# Editing a minibinder against a bacterial response regulator

The target was a response regulator from the Bacteroidota/Chlorobiota group, or possibly one domain of it.

Target sequence: MNYEKKILLVDDDIDILEQNRILFESEGFEVAIAETSNDGYEKFLEFKPACAVIDLMMEEYDSGFVLAHKIKKHPMGKKIPVYIVTAVASQTGMQFESMTPEEQEWINADDVLNKPVVLEEIISRISDFYEKQTS

Starting binder: SREERLRKIGEELVERVEKLLKEYSGITKDELDEILDKVLYRLRKSRSLFFEYYSRIVRLVKEYVDDEEFIEDVELKLVRDAAKVFFESLQ

Here is the predicted structure of the unmutated complex.
Amino acid sequence: MNYEKKILLVDDDIDILEQNRILFESEGFEVAIAETSNDGYEKFLEFKPACAVIDLMMEEYDSGFVLAHKIKKHPMGKKIPVYIVTAVASQTGMQFESMTPEEQEWINADDVLNKPVVLEEIISRISDFYEKQTS
Amino acid sequence: SREERLRKIGEELVERVEKLLKEYSGITKDELDEILDKVLYRLRKSRSLFFEYYSRIVRLVKEYVDDEEFIEDVELKLVRDAAKVFFESLQ
């Protein structure tokens, strides 16, 4: 029963979290927020979201990658889309899609997206993910 | 060439892991960590070769080792080491 409009947002910037929470709530989502990787994982277990959006760089340079790994290792997490968001790709112009299969596998995310979060883009990607699961 | 030299280093490290895994006592976490640290140190400037050889070693270990805690520690080490190489390659 994980096709509900439930989203977990993890970012160390509380102002960004509140702004994004309001946007997603306006589209009918129930939203949980977390400010750290550890709190994010606890919220994932409690809230059982249908999607997670994780800031890449939080308390440690690798916090977003570690959180995504932990979520995707969990049986519930394997079944939901997990997106990492970052300012890094837009600043460098580097495309994450050009990575080798080996490089993509360690990231343990369904996509890596540029900040700022675009509501319509995320909603579209969630819909696409769950449509593929019914195949 | 530089690529050939780096591939030779990678193959030697894979062979070390294979040898230790096939010994009666198997590979220890300390031995594996030392080898993986050498993959990081020697191959970090060639992102594609780093990922190729690191992944081969982790897959090989997962074929021989049944200990879930050992495997989780190895997988987490991969994520952390890979993040270092990934961010370095963006500079």

None of these binders was made or tested in a lab, so every structure and binding effect below is a computed prediction.

1. The first trial combined F51L and A83M. The binder's F51, on helix 3, lay against the target's E103 and W106, while A83, on helix 4, nestled among the target's Y61, F65 and W106. Upon these edits, the complex was predicted to form far less readily, and the starting binder remained the parent sequence. No reliable binding arrangement emerged. Methionine may have crowded the three aromatic rings, or leucine may have covered W106 poorly.

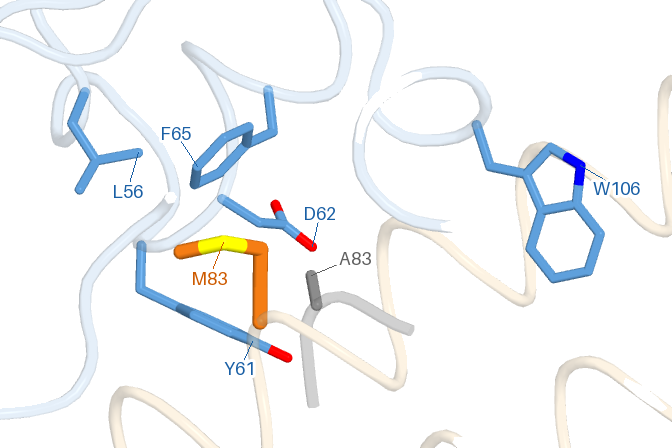
A83M beside the target's Y61, F65 and W106, with the old side chain in gray, the new one in orange and target residues in blue. Dashes in these pictures mark polar contacts in a single prediction; a bond that most other predictions lack is treated as absent in the text.

2. Next came E72L and F87A, both on helix 4. E72 only grazed the target's H69 and K73, whereas F87 rested on its L56, M57, Y61 and F65. The variant was predicted to bind far less avidly than the parent sequence and was dropped. It could not be placed on the target with confidence. Removing a ring from a hydrophobic patch seemed the likelier cause, though E72L could have contributed.

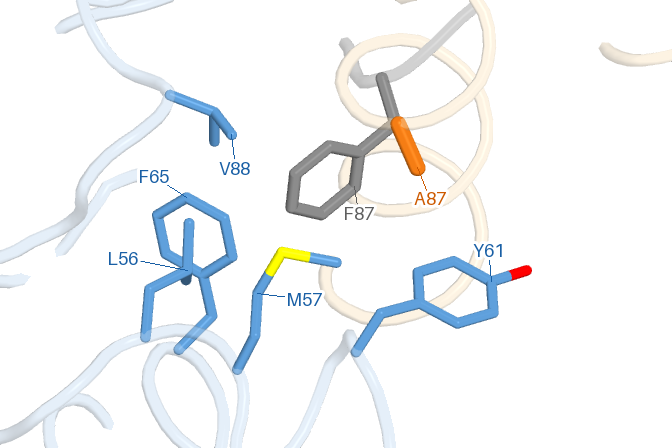
F87A with the target's L56, M57, Y61 and F65.

3. F87P and L90K changed that same phenylalanine and a leucine that touched the target's V88 and M94. This variant probably bound less strongly, according to the prediction, and was set aside. P87 merely brushed the target's T92, K90 found no lasting partner, and A83 lost the target's W106. Proline tends to disrupt helices and lysine suits greasy surfaces poorly, so either could have loosened the end of helix 4.

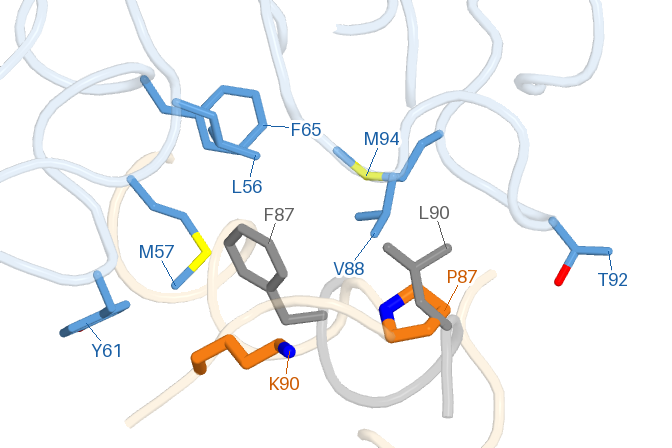
F87P and L90K near the target's Y61, F65, V88 and M94.

4. R59K, on helix 3, and L78Y, on helix 4, replaced two residues with no consistent hold on the target. The variant was expected to show stronger binding than the parent sequence, and it became the new parent. K59 formed a salt bridge with the target's E105, and Y78 settled against its W106. The binder's S89 and L90 also picked up the target's Q95. Charge pairing and aromatic packing could each explain the gain.

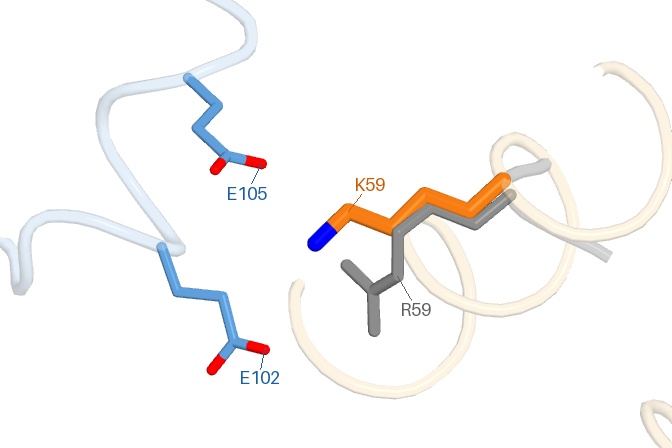
R59K with the target's E102 and E105.

5. I71L and A83V followed. I71 just skimmed the target's K73, and A83 now touched its F65 and W106. After these edits, the modelled binder held the target more loosely than the parent sequence did, so neither was kept. L71 made no regular contact. V83 added the target's Y61 and D62, but the binder's F86 lost F65 and its F87 lost Y61. Valine, branched and less comfortable in a helix, may have gained contacts at its neighbors' expense.

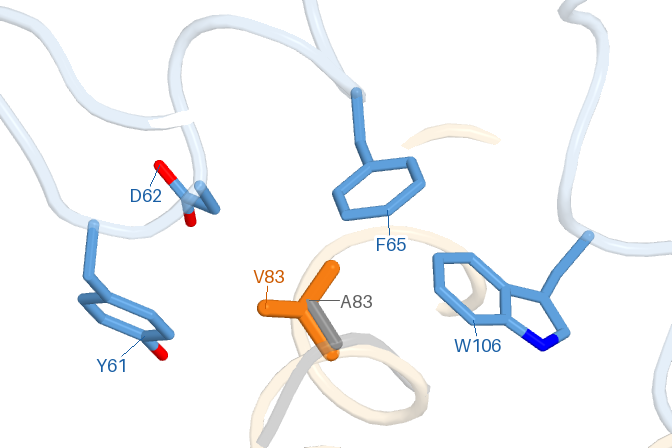
A83V among the target's Y61, D62, F65 and W106.

6. R44G removed a side chain from a binder loop that did not regularly touch the target. In the prediction, the variant behaved as a binder equivalent to the parent sequence, which stayed in place. G44 made no steady contact either, and a hydrogen bond between S89 and the target's Q95 disappeared. Apparently neither the arginine nor that bond mattered much.

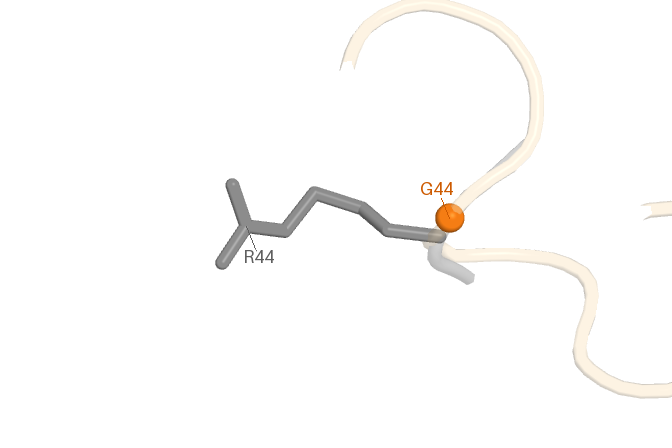
R44G, with no target residue close enough to be drawn.

7. This trial paired R80V with A83K. R80 formed a salt bridge with the target's D62 and leaned on its V66, while A83 sat against its F65 and W106. With these edits, the complex was predicted to form much less readily, and the variant was discarded. V80 lost both partners, and K83 kept only F65. Breaking a charge pair and pushing a long, charged side chain among aromatic rings were both plausible costs.

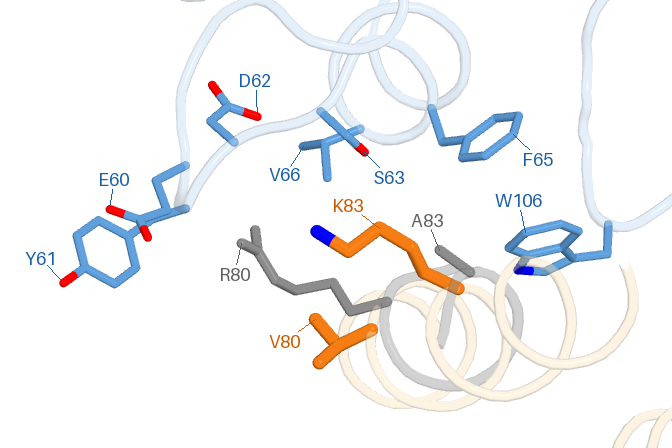
A83K and R80V with the target's Y61, D62, F65, V66 and W106.

8. A83S was tried with S89F. Besides alanine's contacts with the target's F65 and W106, this involved the backbone hydrogen bond between S89 and the target's Q95. The computed variant was likely to bind about as well as the parent sequence and did not replace it. S83 retained W106, while F89 hardly reached Q95. Serine is close to alanine in size, which suggested that position 83 could accept some polarity if it stayed small.

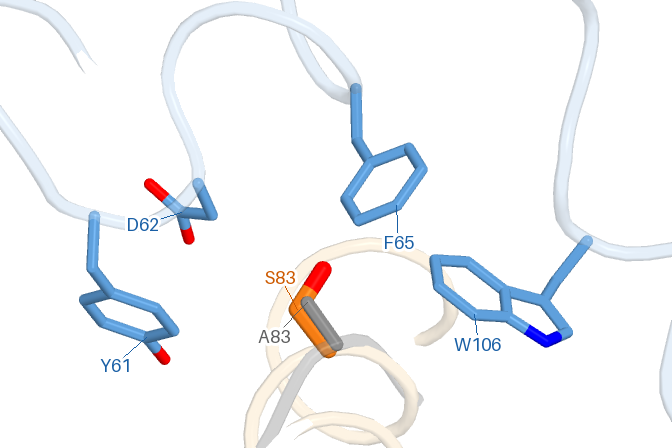
A83S beside the target's Y61, D62, F65 and W106.

9. Then came R47K and L90Y. R47, on helix 3, made a salt bridge with the target's E103 and hydrogen bonds with its Q95 and S98, while L90 touched its Q91 and Q95. By prediction, the variant probably bound as strongly as the parent sequence, which was retained. K47 kept the salt bridge without the hydrogen bonds, and Y90 lay on the target's T92 and M94. Preserving the positive charge at 47 and a packing surface at 90 seemed sufficient.

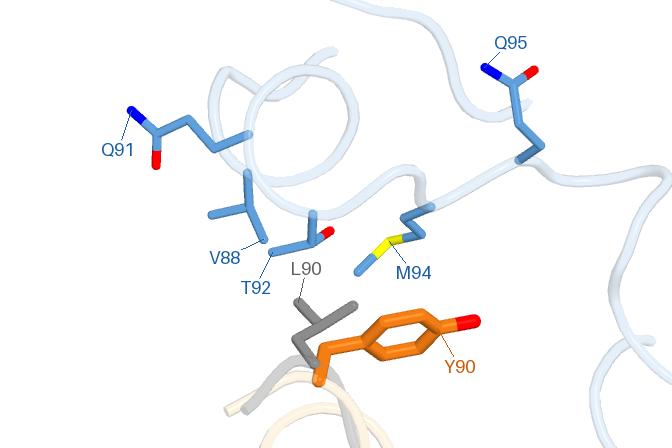
L90Y near the target's Q91, T92, M94 and Q95.

10. Y24R altered a binder loop residue with no stable target contact, and F87L altered the ring resting on the target's L56, M57, Y61 and F65. This variant was expected to show much stronger binding than the parent sequence, and both edits were carried forward. R24 stayed off the interface, and L87 kept all of those partners but L56. On helix 3, R47 gained a hydrogen bond to the backbone of the target's G93, and S55 met its E102. Leucine may have let the binder seat better, but the contacts did not fully explain so large a gain, and Y24R could have helped indirectly.

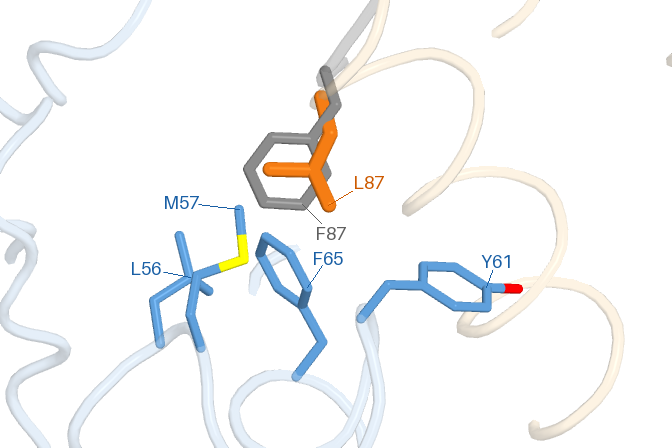
F87L with the target's L56, M57, Y61 and F65.

11. Y78M and F86N replaced two aromatic residues on helix 4. Y78 lay on the target's W106, and F86 fitted among its F65, M94, M99 and W106. After these edits, the binder was predicted to hold on far more loosely than the parent sequence, and the pair was rejected. No dependable pose was found. A small, polar asparagine would fill that hydrophobic site poorly, and losing the tyrosine ring may have added to the damage.

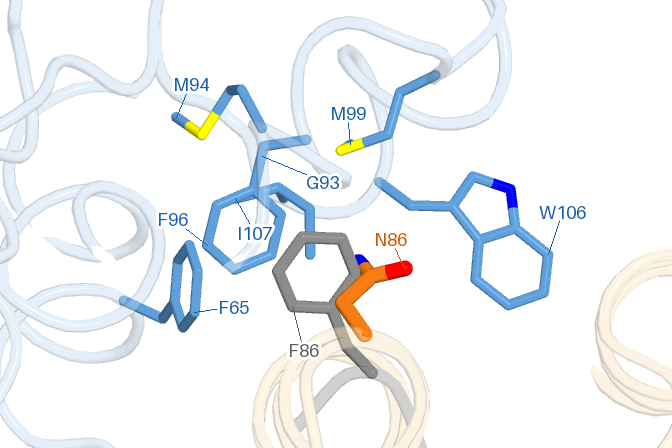
F86N among the target's F65, M94, M99 and W106.

12. A82G, on its own, removed a helix 4 methyl group that pressed against the target's W106. The modelled variant behaved as an improved binder and became the parent sequence. G82 was left with only a faint contact to W106. Glycine usually destabilizes a helix, but here it may have made room for the bulky tryptophan ring.

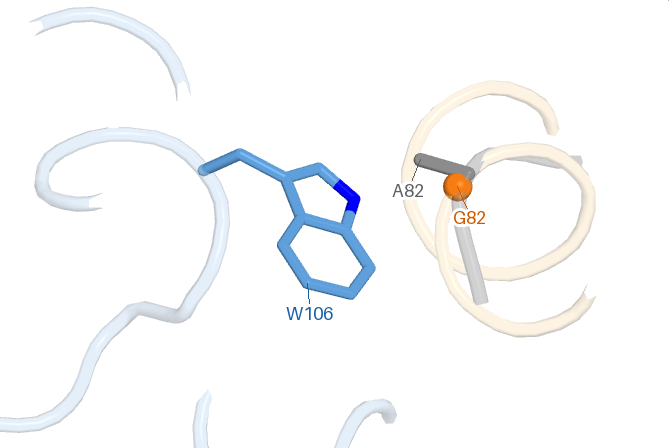
A82G next to the target's W106.

13. S46Y put a ring on a binder loop where serine had no persistent target contact. Upon this edit, the complex was predicted to form about as readily as before, and the parent sequence was kept. Y46 found no partner either, so the extra bulk presumably had nothing to act on.

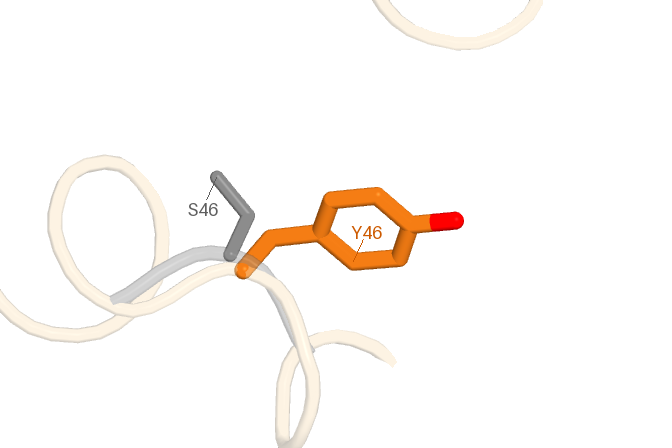
S46Y, with no target residue near enough to show.

14. G10A, on helix 1, and D33Q, on helix 2, changed two more residues that made no sustained contact with the target. The variant was predicted to bind far less avidly than the parent sequence and went no further. Its position on the target was uncertain. Interface contacts could not explain this result, though a disturbance of the binder's own fold was one possibility.

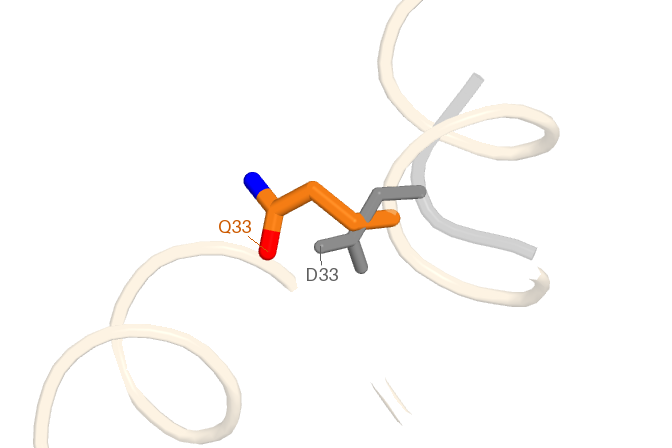
D33Q, shown with the variant laid onto the parent sequence's pose and no target residue within drawing range.

15. L87A shortened the leucine, which by now rested on the target's Y61 and F65. The prediction was that this variant probably bound less strongly, so leucine stayed. A87 no longer held either ring. Since the edit came alone, it gave direct support to the idea that position 87 needed enough hydrophobic length to reach them.

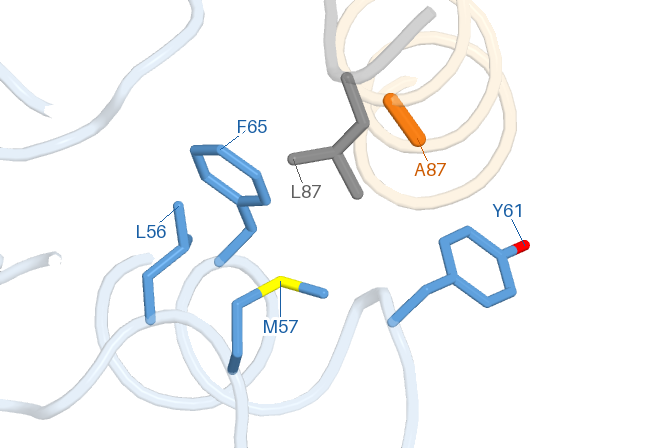
L87A with the target's L56, M57, Y61 and F65.

16. R47Y and F86W were tried together. R47 paired with the target's E103, and F86 sat among its F65, M94, M99 and W106. The variant was expected to show far weaker binding than the parent sequence and was not adopted. Y47 traded the salt bridge for a hydrogen bond. W86 reached the target's L56 and V88 but lost M99, while the binder's L87 lost F65 and its Y78 lost a backbone hydrogen bond to W106. The missing charge, an oversized ring, or both could have been responsible.

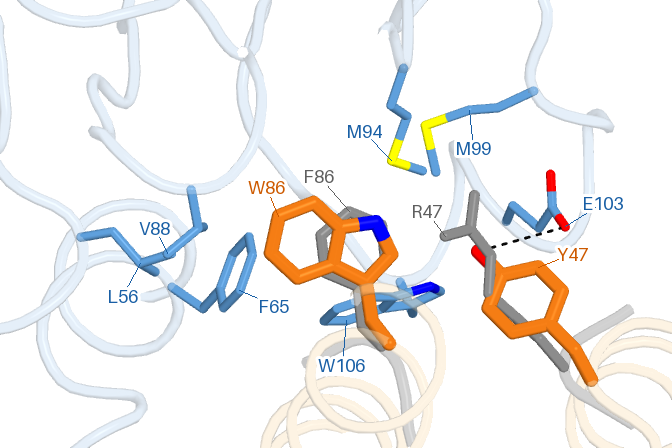
F86W and R47Y with the target's F65, M94, M99, E103 and W106.

17. E72M and V79R both fell on helix 4. E72 lightly touched the target's K73, and V79 was tucked against its F65, V66 and H69. After these edits, the modelled binder gripped the target far more loosely than the parent sequence did, and they were dropped. M72 had no steady partner. R79 hydrogen-bonded to H69 and reached the target's W106 but gave up F65 and V66, and the binder's E75 lost its salt bridge with K73. Arginine may have been too long and polar for valine's site.

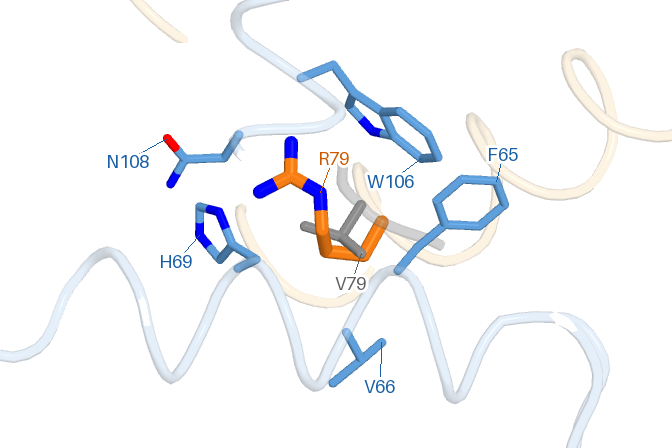
V79R near the target's F65, V66, H69 and W106.

The best design overall came from trial 12 and carried Y24R, R59K, L78Y, A82G and F87L. It was predicted to bind far better than the starting binder, with a confidently modelled interface.

Final binder: SREERLRKIGEELVERVEKLLKERSGITKDELDEILDKVLYRLRKSRSLFFEYYSRIVKLVKEYVDDEEFIEDVELKYVRDGAKVFLESLQ

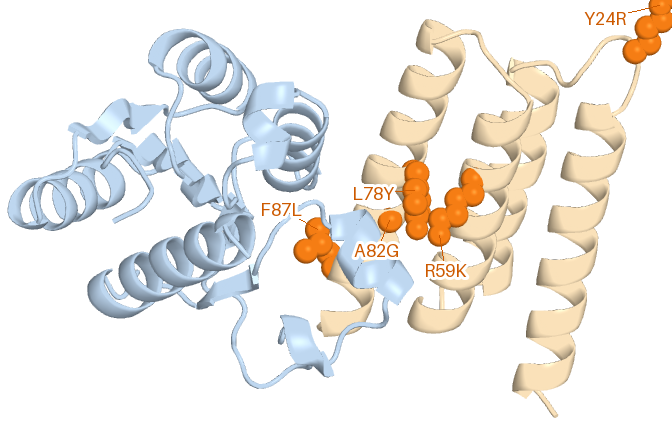
The whole final complex, with the target in pale blue, the binder in pale orange and side chains that differ from the start as orange spheres.

The predictions favored a binder whose helix 4 fitted closely against the target's Y61, F65 and W106. That meant a compact hydrophobic valine at binder position 79, phenylalanine at 86 and leucine at 87, with tyrosine at 78 covering W106 and leucine or tyrosine at 90 near the target's M94. Helix 3 added F51 against W106. Small residues were preferred in between: glycine at 82, and alanine or serine at 83.

Around this core, the favored designs matched the target's charges, with arginine or lysine at 47 for E103, K59 for E105, R80 for D62 and E75 for K73. The predictions argued against enlarging 83, putting a long charged residue at 79, swapping 86 for a polar or bulkier residue, shrinking 87 to alanine or proline, and removing the charges at 47 or 80. Most of those lessons came from paired edits, and only the preferences for glycine over alanine at 82 and leucine over alanine at 87 were isolated. Loop positions 44 and 46 tolerated the edits tried, but the result with G10A and D33Q warned against assuming that every residue outside the interface was free to change.